Designing a helical minibinder against an antibiotic biosynthesis monooxygenase

How can a small helical protein grip a surface where aromatic and aliphatic side chains lie among charged groups and exposed backbone? Covering the greasy parts is favorable, but polar atoms that lose their water need new partners. The target is an antibiotic biosynthesis monooxygenase from a Candidatus Sericytochromatia bacterium. Every structure and outcome here is computed, with no assay behind it.

Target sequence: MLTIINQLSVKPAYLDQVEAGFLEHLDLLKSCEGFCGFRFLKPIDESSACIVEVSWRDEAAFEAWKQSEHFKLSHANLGQFREAFTGPPKFGRFSVSADIPLKN

Starting binder: PSLEDALFYIYGKLLDHGGDEELSQLFYQYYKAKSEEERRRIAKKIEKRIREIEREKRRRRSQ

Predicted complex (target, then binder):
Amino acid sequence: MLTIINQLSVKPAYLDQVEAGFLEHLDLLKSCEGFCGFRFLKPIDESSACIVEVSWRDEAAFEAWKQSEHFKLSHANLGQFREAFTGPPKFGRFSVSADIPLKN
Amino acid sequence: PSLEDALFYIYGKLLDHGGDEELSQLFYQYYKAKSEEERRRIAKKIEKRIREIEREKRRRRSQ
Repeated sequence: MLTIINQLSVKPAYLDQVEAGFLEHLDLLKSCEGFCGFRFLKPIDESSACIVEVSWRDEAAFEAWKQSEHFKLSHANLGQFREAFTGPPKFGRFSVSADIPLKN
Repeated sequence: PSLEDALFYIYGKLLDHGGDEELSQLFYQYYKAKSEEERRRIAKKIEKRIREIEREKRRRRSQ
């Protein structure tokens, strides 16, 4: 399983608006082949970044997603949040070596 | 509009090369730029950095 982490520097007043933007096309994201999960993490401490976590079955599923309608639609209006961000996005790609299901 | 198309293109490259701090900073500068002249100047730097990264990846693959 491949997990993509995006660390976002978001002004606190814009957190809900930015989250809503990431969730706008969620049904289309969930229909993508090899989609495993999505999390939006809001900082508890003001100094922390937001984290967007998206998990894929493998690298092929992730690469296919970058060519998908969801990718195009979710990134079609990146400028709308121009005032919300205070720094660059910081991407990382991680292989999941241990995944212990949480009780929920 | 071409600004959103440019942002989309650069964002895709940033996702491909996410470990590159210079490209990340250049994207942010482009995203926050307030004039077309500033955006054109930064875009040239972005294209140069992308070419450098992709050229290095090609060299490693031919070894």

All swaps are in the binder, and target residues are marked as such. Each design is compared with the working design, the best so far.

1. What do L7F, D16S and Q25E do? L7 packs on target L78, D16 forms a salt bridge with target K66 near the like-charged E63, and Q25 grazes target P88. Computed binding is essentially unchanged, so the start stays. F7 adds target H75, and S16 hydrogen-bonds to target K66. Losing an attraction and a repulsion together may roughly cancel.

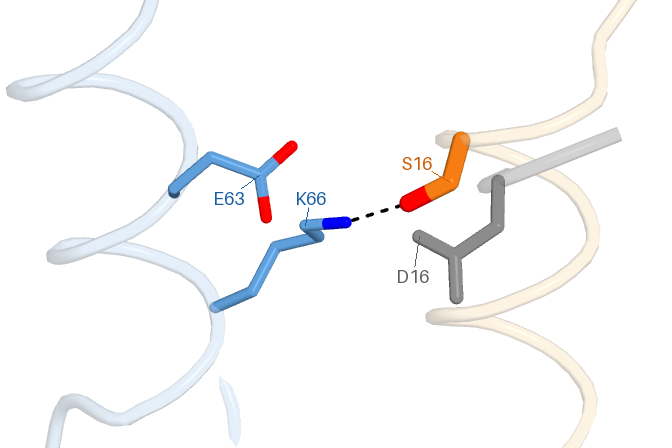
D16S beside target E63 and K66, with the old side chain gray, the new one orange and target residues blue. Here and below, any dashes link polar atoms that lie close in one sampled model; the text counts only contacts that most of the models share.

2. What about G19E, Q25R and Q29E? Loop residue G19 brushes target F91, Q25 brushes target P88, and Q29 has no steady contact. The modelled interaction holds level, and nothing is kept. E19 gains a salt bridge with target R93, but an exposed ion pair competes with water and may be worth little.

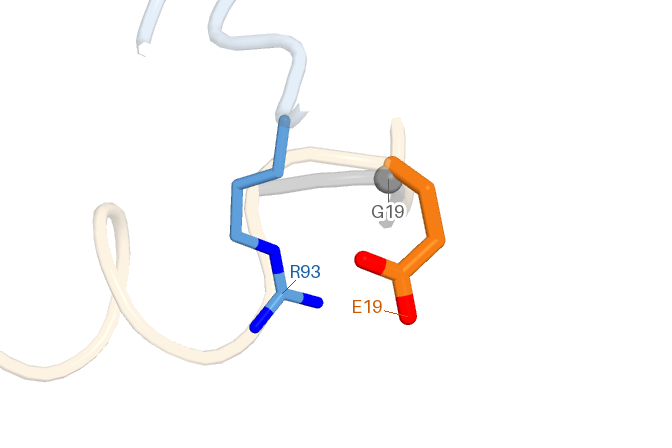
G19E with target R93.

3. How do F8P, L15F, Y28E and Y31F fare? In helix 1, F8 packs on target F71, K72 and H75, and L15 on target F62, W65, K66, F71 and F91. In helix 2, Y28 and Y31 pack and hydrogen-bond along target residues 86–88 and 78–85, respectively. The design underperforms in silico, with no reliable binding geometry. Proline inside a helix is a natural suspect, though no swap is isolated.

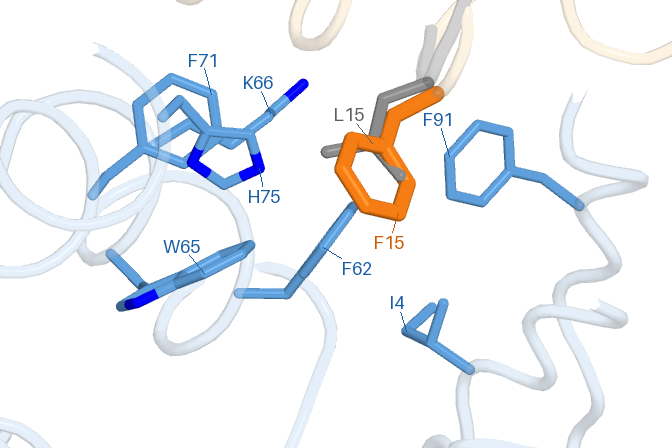
L15F among target F62, W65, K66, F71 and F91.

4. What follows from E4H, G12D, F27T and A33S? E4 hydrogen-bonds to the backbone of target L78 and G79, G12 grazes target F71, F27 packs on target P89, and A33's backbone bonds to target R82. Computed binding goes down, and the binder's placement becomes uncertain. Removing the ring at 27 or putting a charge beside target F71 could be responsible.

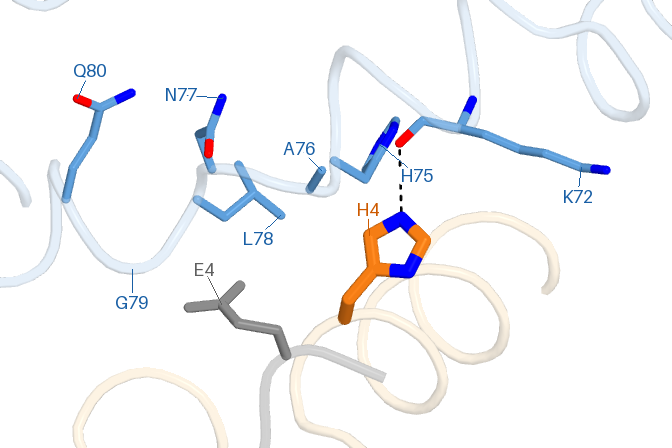
E4H near target N77, L78 and G79.

5. What happens with G12S and Y31F? G12 only skims target F71, while Y31 packs on target L78, R82 and F85 and hydrogen-bonds to nearby backbone. The pair is predicted to strengthen binding and enters the working design. S12 packs on target F71, and F31 gives up the hydroxyl's bonds but also packs on target F81. Serine may steady the helix, or the hydroxyl may not have repaid its burial.

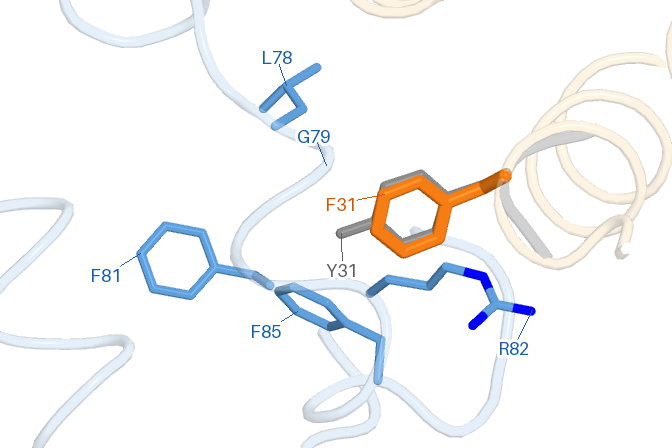
Y31F with target L78, F81, R82 and F85.

6. How does the site take Y11M, S12H, L14Y and L15R? Y11 bonds to target N6 and packs on target F71, H75, L78 and F91. S12 touches target F71, L14 touches target F91, and L15 touches both, plus target K66. The modelled interaction gets weaker. M11 keeps only target H75, and R15 brings a charge against target F71 and F91. That probably outweighs new hydrogen bonds from H12 and Y14.

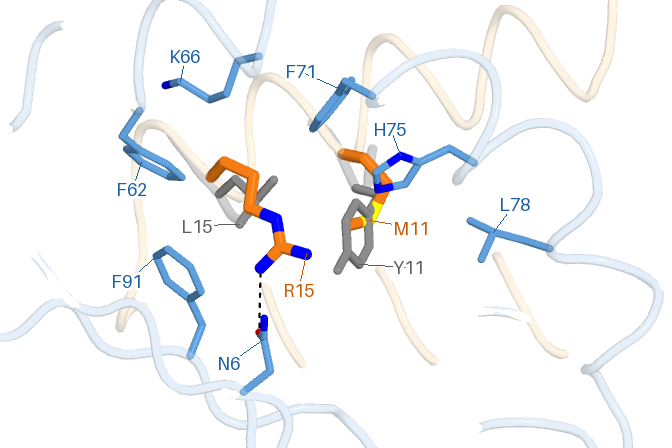
L15R and Y11M with target N6, K66, F71, H75, L78 and F91.

7. What comes of E4V, E21K and Y28E? E4 and Y28 both bond to target backbone, Y28 also packs on target T86, G87 and P88, and E21 lies just within reach of target K90. Computed binding falls sharply, leaving no trustworthy arrangement. Both designs with Y28E have ended this way, suggesting that the loop prefers a ring, although K21 might also repel target K90.

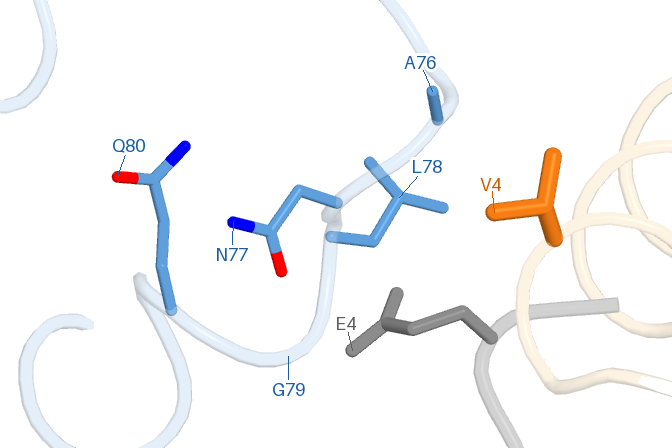
E4V, laid onto the earlier design's pose, near target N77, L78 and G79.

8. What do F8D, L15M, S24T and Y28W bring? F8 packs on target F71, K72 and H75, and L15 on target K66, F71 and F91. S24 and Y28 bond to the backbone of target loop 86–89. This design outperforms the working design in silico and replaces it. M15 also reaches target F62 and W65, W28 extends to target F85, T24 packs on target P88, and D8 hydrogen-bonds to target H75. Broader packing plausibly compensates for backbone bonds lost at binder positions 4, 24 and 28.

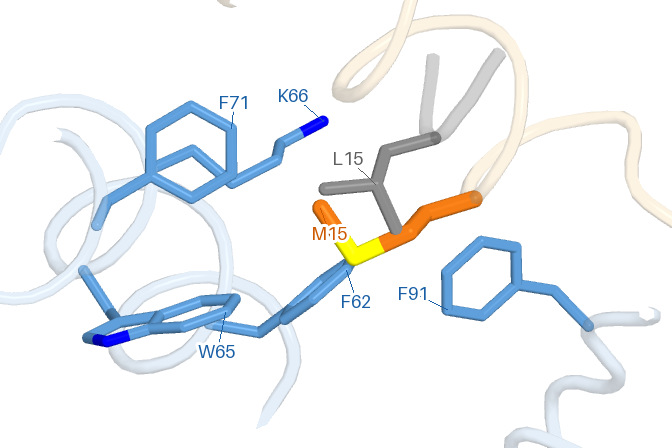
L15M among target F62, W65, K66, F71 and F91.

9. What is the effect of Y11A and F27I? Y11 spans target F71, H75, L78 and F91, and F27 rests on target P89. The modelled interaction gets much weaker. A11 reaches only target H75, and I27 has no lasting contact. Each swap strips away nonpolar contact, so either could account for the drop.

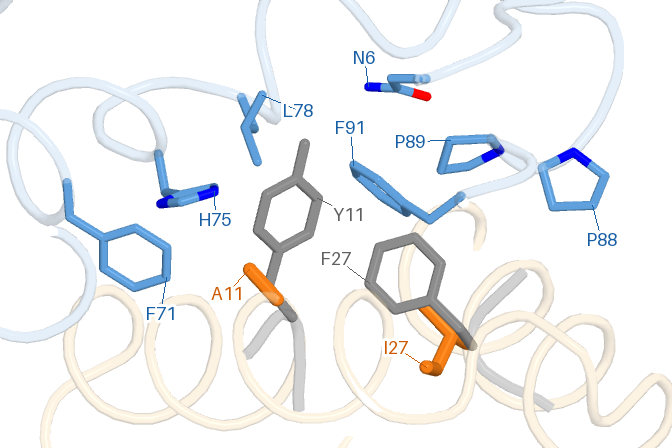
Y11A and F27I with target F71, H75, L78, P89 and F91.

10. How do L14F and M15L compare? L14 packs on target F91, and M15 on target F62, W65, K66, F71 and F91. The swaps are predicted to weaken binding. F14 adds target P89, but L15 retains only target W65 and F91. Methionine's long, flexible chain may fit this aromatic cluster better, or the ring at 14 may shift the helix.

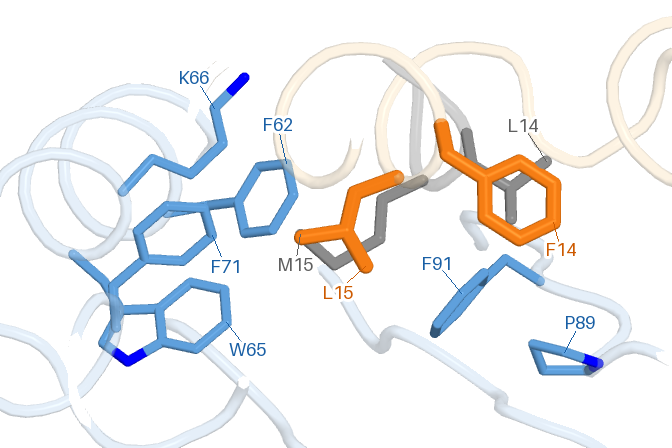
M15L and L14F with target F62, W65, F71, P89 and F91.

11. What about L7A, M15I, G18A and G19I? L7 now lacks a steady contact, M15 sits in the aromatic cluster, and both loop glycines brush target F91. Computed binding goes down. I15 keeps just target F62 and F91, while A18 packs on target F91 and E21 pairs with target K90. Shorter reach at 15 is a likely cost, and replacing the glycines may strain the turn.

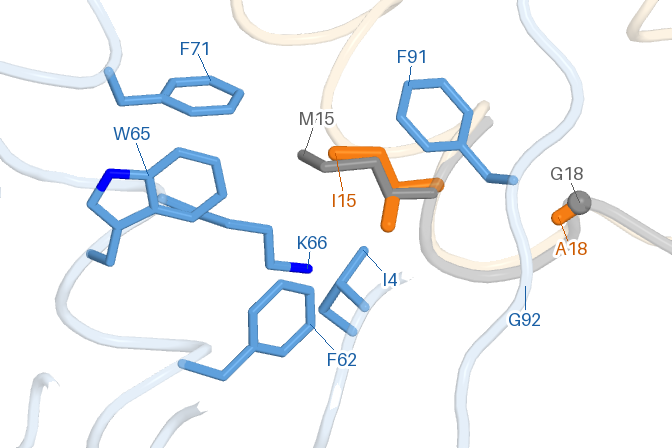
M15I and G18A with target F62, W65, F71 and F91.

12. Where do E4Q, Y11L and I46A lead? E4 no longer holds the target, I46 in helix 3 has no steady contact, and Y11 packs on target F71, H75, L78 and F91. The modelled interaction gets stronger, and these swaps are carried forward. Q4 bonds to the backbone of target H75 and packs on target A76. L11 keeps target H75 and F91, so a ring is not essential here. The gain could come from Q4 or from leucine's fit.

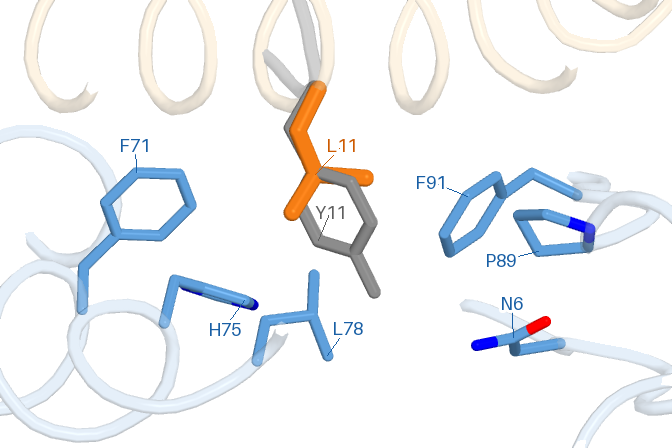
Y11L with target F71, H75, L78 and F91.

13. What results from L14D, D16S and F31I? L14 lies on target F91, D16 pairs with target K66, and F31 packs on target L78, R82 and F85. The design underperforms in silico. D14 sets a carboxylate against target F91, and I31 gains target F81 but loses L78 and F85. These look likelier causes than S16, which was tolerated in design 1.

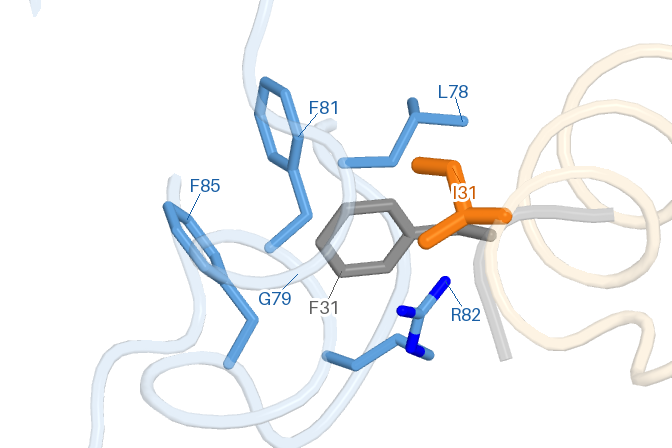
F31I with target L78, F81, R82 and F85.

14. How do L14I, F31W and K32S turn out? L14 touches target F91, F31 lies among target L78, R82 and F85, and K32 packs on target R82 and bonds to its backbone. They are predicted to weaken binding greatly. I14 and W31 preserve the old contacts, while S32 nearly lets go of target R82. That loss may matter, as may tryptophan's bulk, but the contacts hardly explain so large a fall.

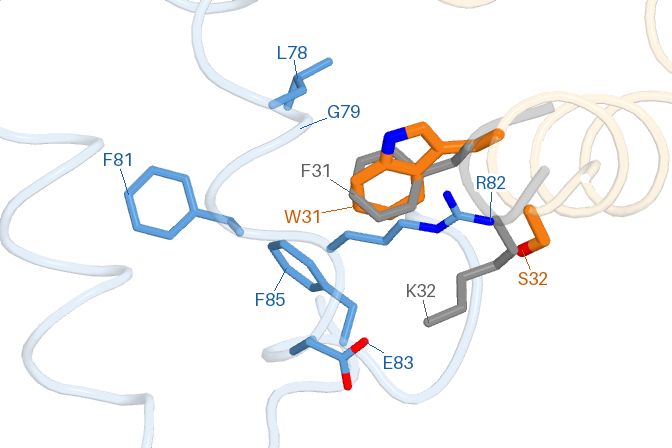
F31W and K32S with target L78, F81, R82 and F85.

15. What do Y30F, E36D and R55A change? Y30 is in helix 2, the others are in helix 3, and none steadily touches the target. Computed binding goes up, making this the working design. The new residues make no steady contact either, so the interface offers no explanation. An effect on the binder's own fold is possible.

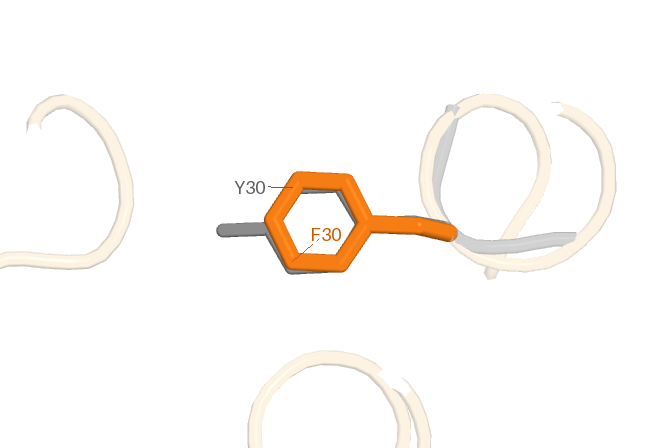
Y30F, with no target residue close enough to be drawn.

16. What follows from Q4T, D16V and F27N? Q4 holds target H75 and A76, D16 pairs with target K66, and F27 packs on target P89. The modelled interaction gets weaker. T4 loses its contacts, V16 cannot form the salt bridge, N27 only skims target P89, and L11 slips off target F91. Several small losses probably add up.

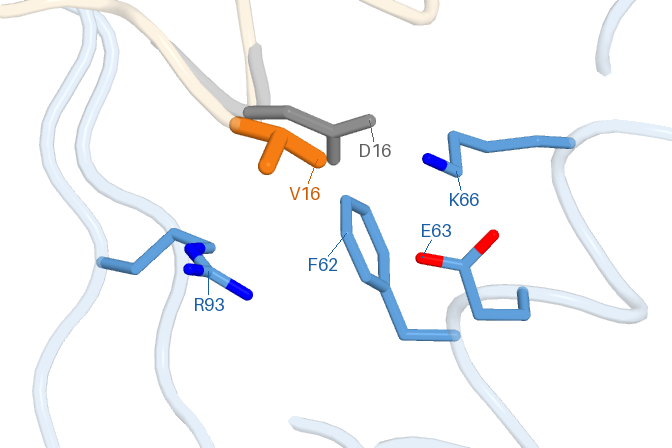
D16V near target F62, E63, K66 and R93.

17. What happens with L11M, M15Y and D16R? L11 packs on target H75 and F91, M15 on target F62, W65, F71 and F91, and D16 pairs with target K66. Computed binding drops steeply. M11 keeps the same partners, and Y15 adds target I4 and H75. R16 forms salt bridges with target E59 and E63 but approaches the positive K66 and R93. Repulsion or crowding by tyrosine may outweigh the added contacts.

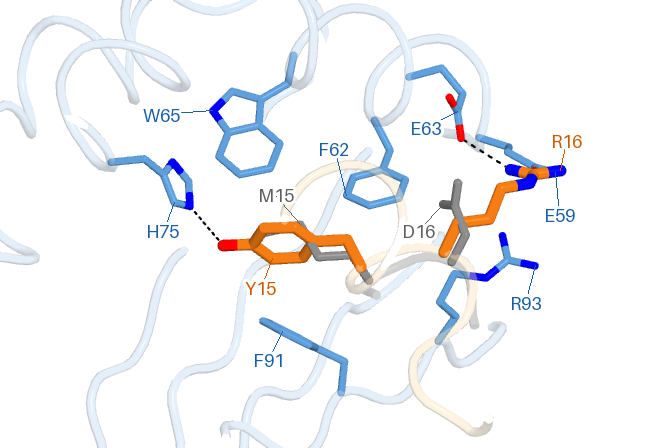
M15Y and D16R with target E59, F62, E63, W65, H75, F91 and R93.

The best overall is design 15, which combines the swaps from designs 5, 8, 12 and 15. It far outperforms the start in silico, and its interface is predicted with confidence.

Final binder: PSLQDALDYILSKLMDHGGDEELTQLFWQFFKAKSDEERRRIAKKAEKRIREIEAEKRRRRSQ

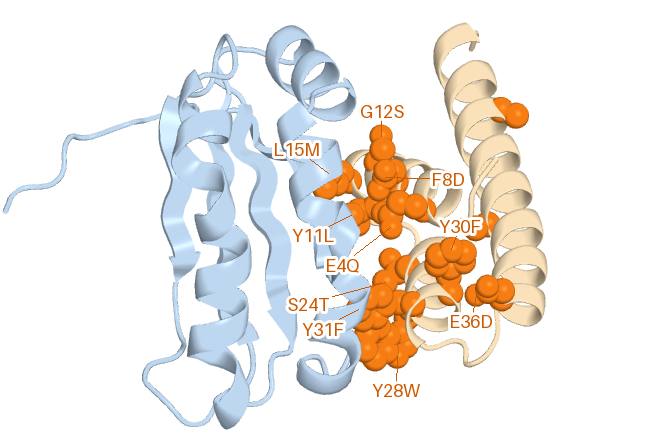
The final complex, with the target pale blue, the binder pale orange and side chains that differ from the start as orange spheres.

What does this target want from a binder? Since swaps always came in groups, each preference is an inference. On helix 1, the predictions favor flexible methionine at 15 against target F62, W65, F71 and F91, with leucines at 11 and 14 on target F91. Around these, they favor glutamine at 4 for the backbone of target H75, small serine at 12, and aspartate at 16 facing target K66, where serine can be tolerated.

On helix 2, the predictions favor aromatic rings: F27 on target P89, W28 along target residues 85–88, and F31 against target L78, R82 and F85. Beside them, K32 holds target R82, and T24 packs on target P88 and K90.

They disfavor charges at 14, 15 and 28, alanine at 11, arginine at 16, loss of the ring at 27, and isoleucine or tryptophan at 31. Extra salt bridges and larger side chains give no dependable computed gain, and well-fitted nonpolar packing appears to matter more.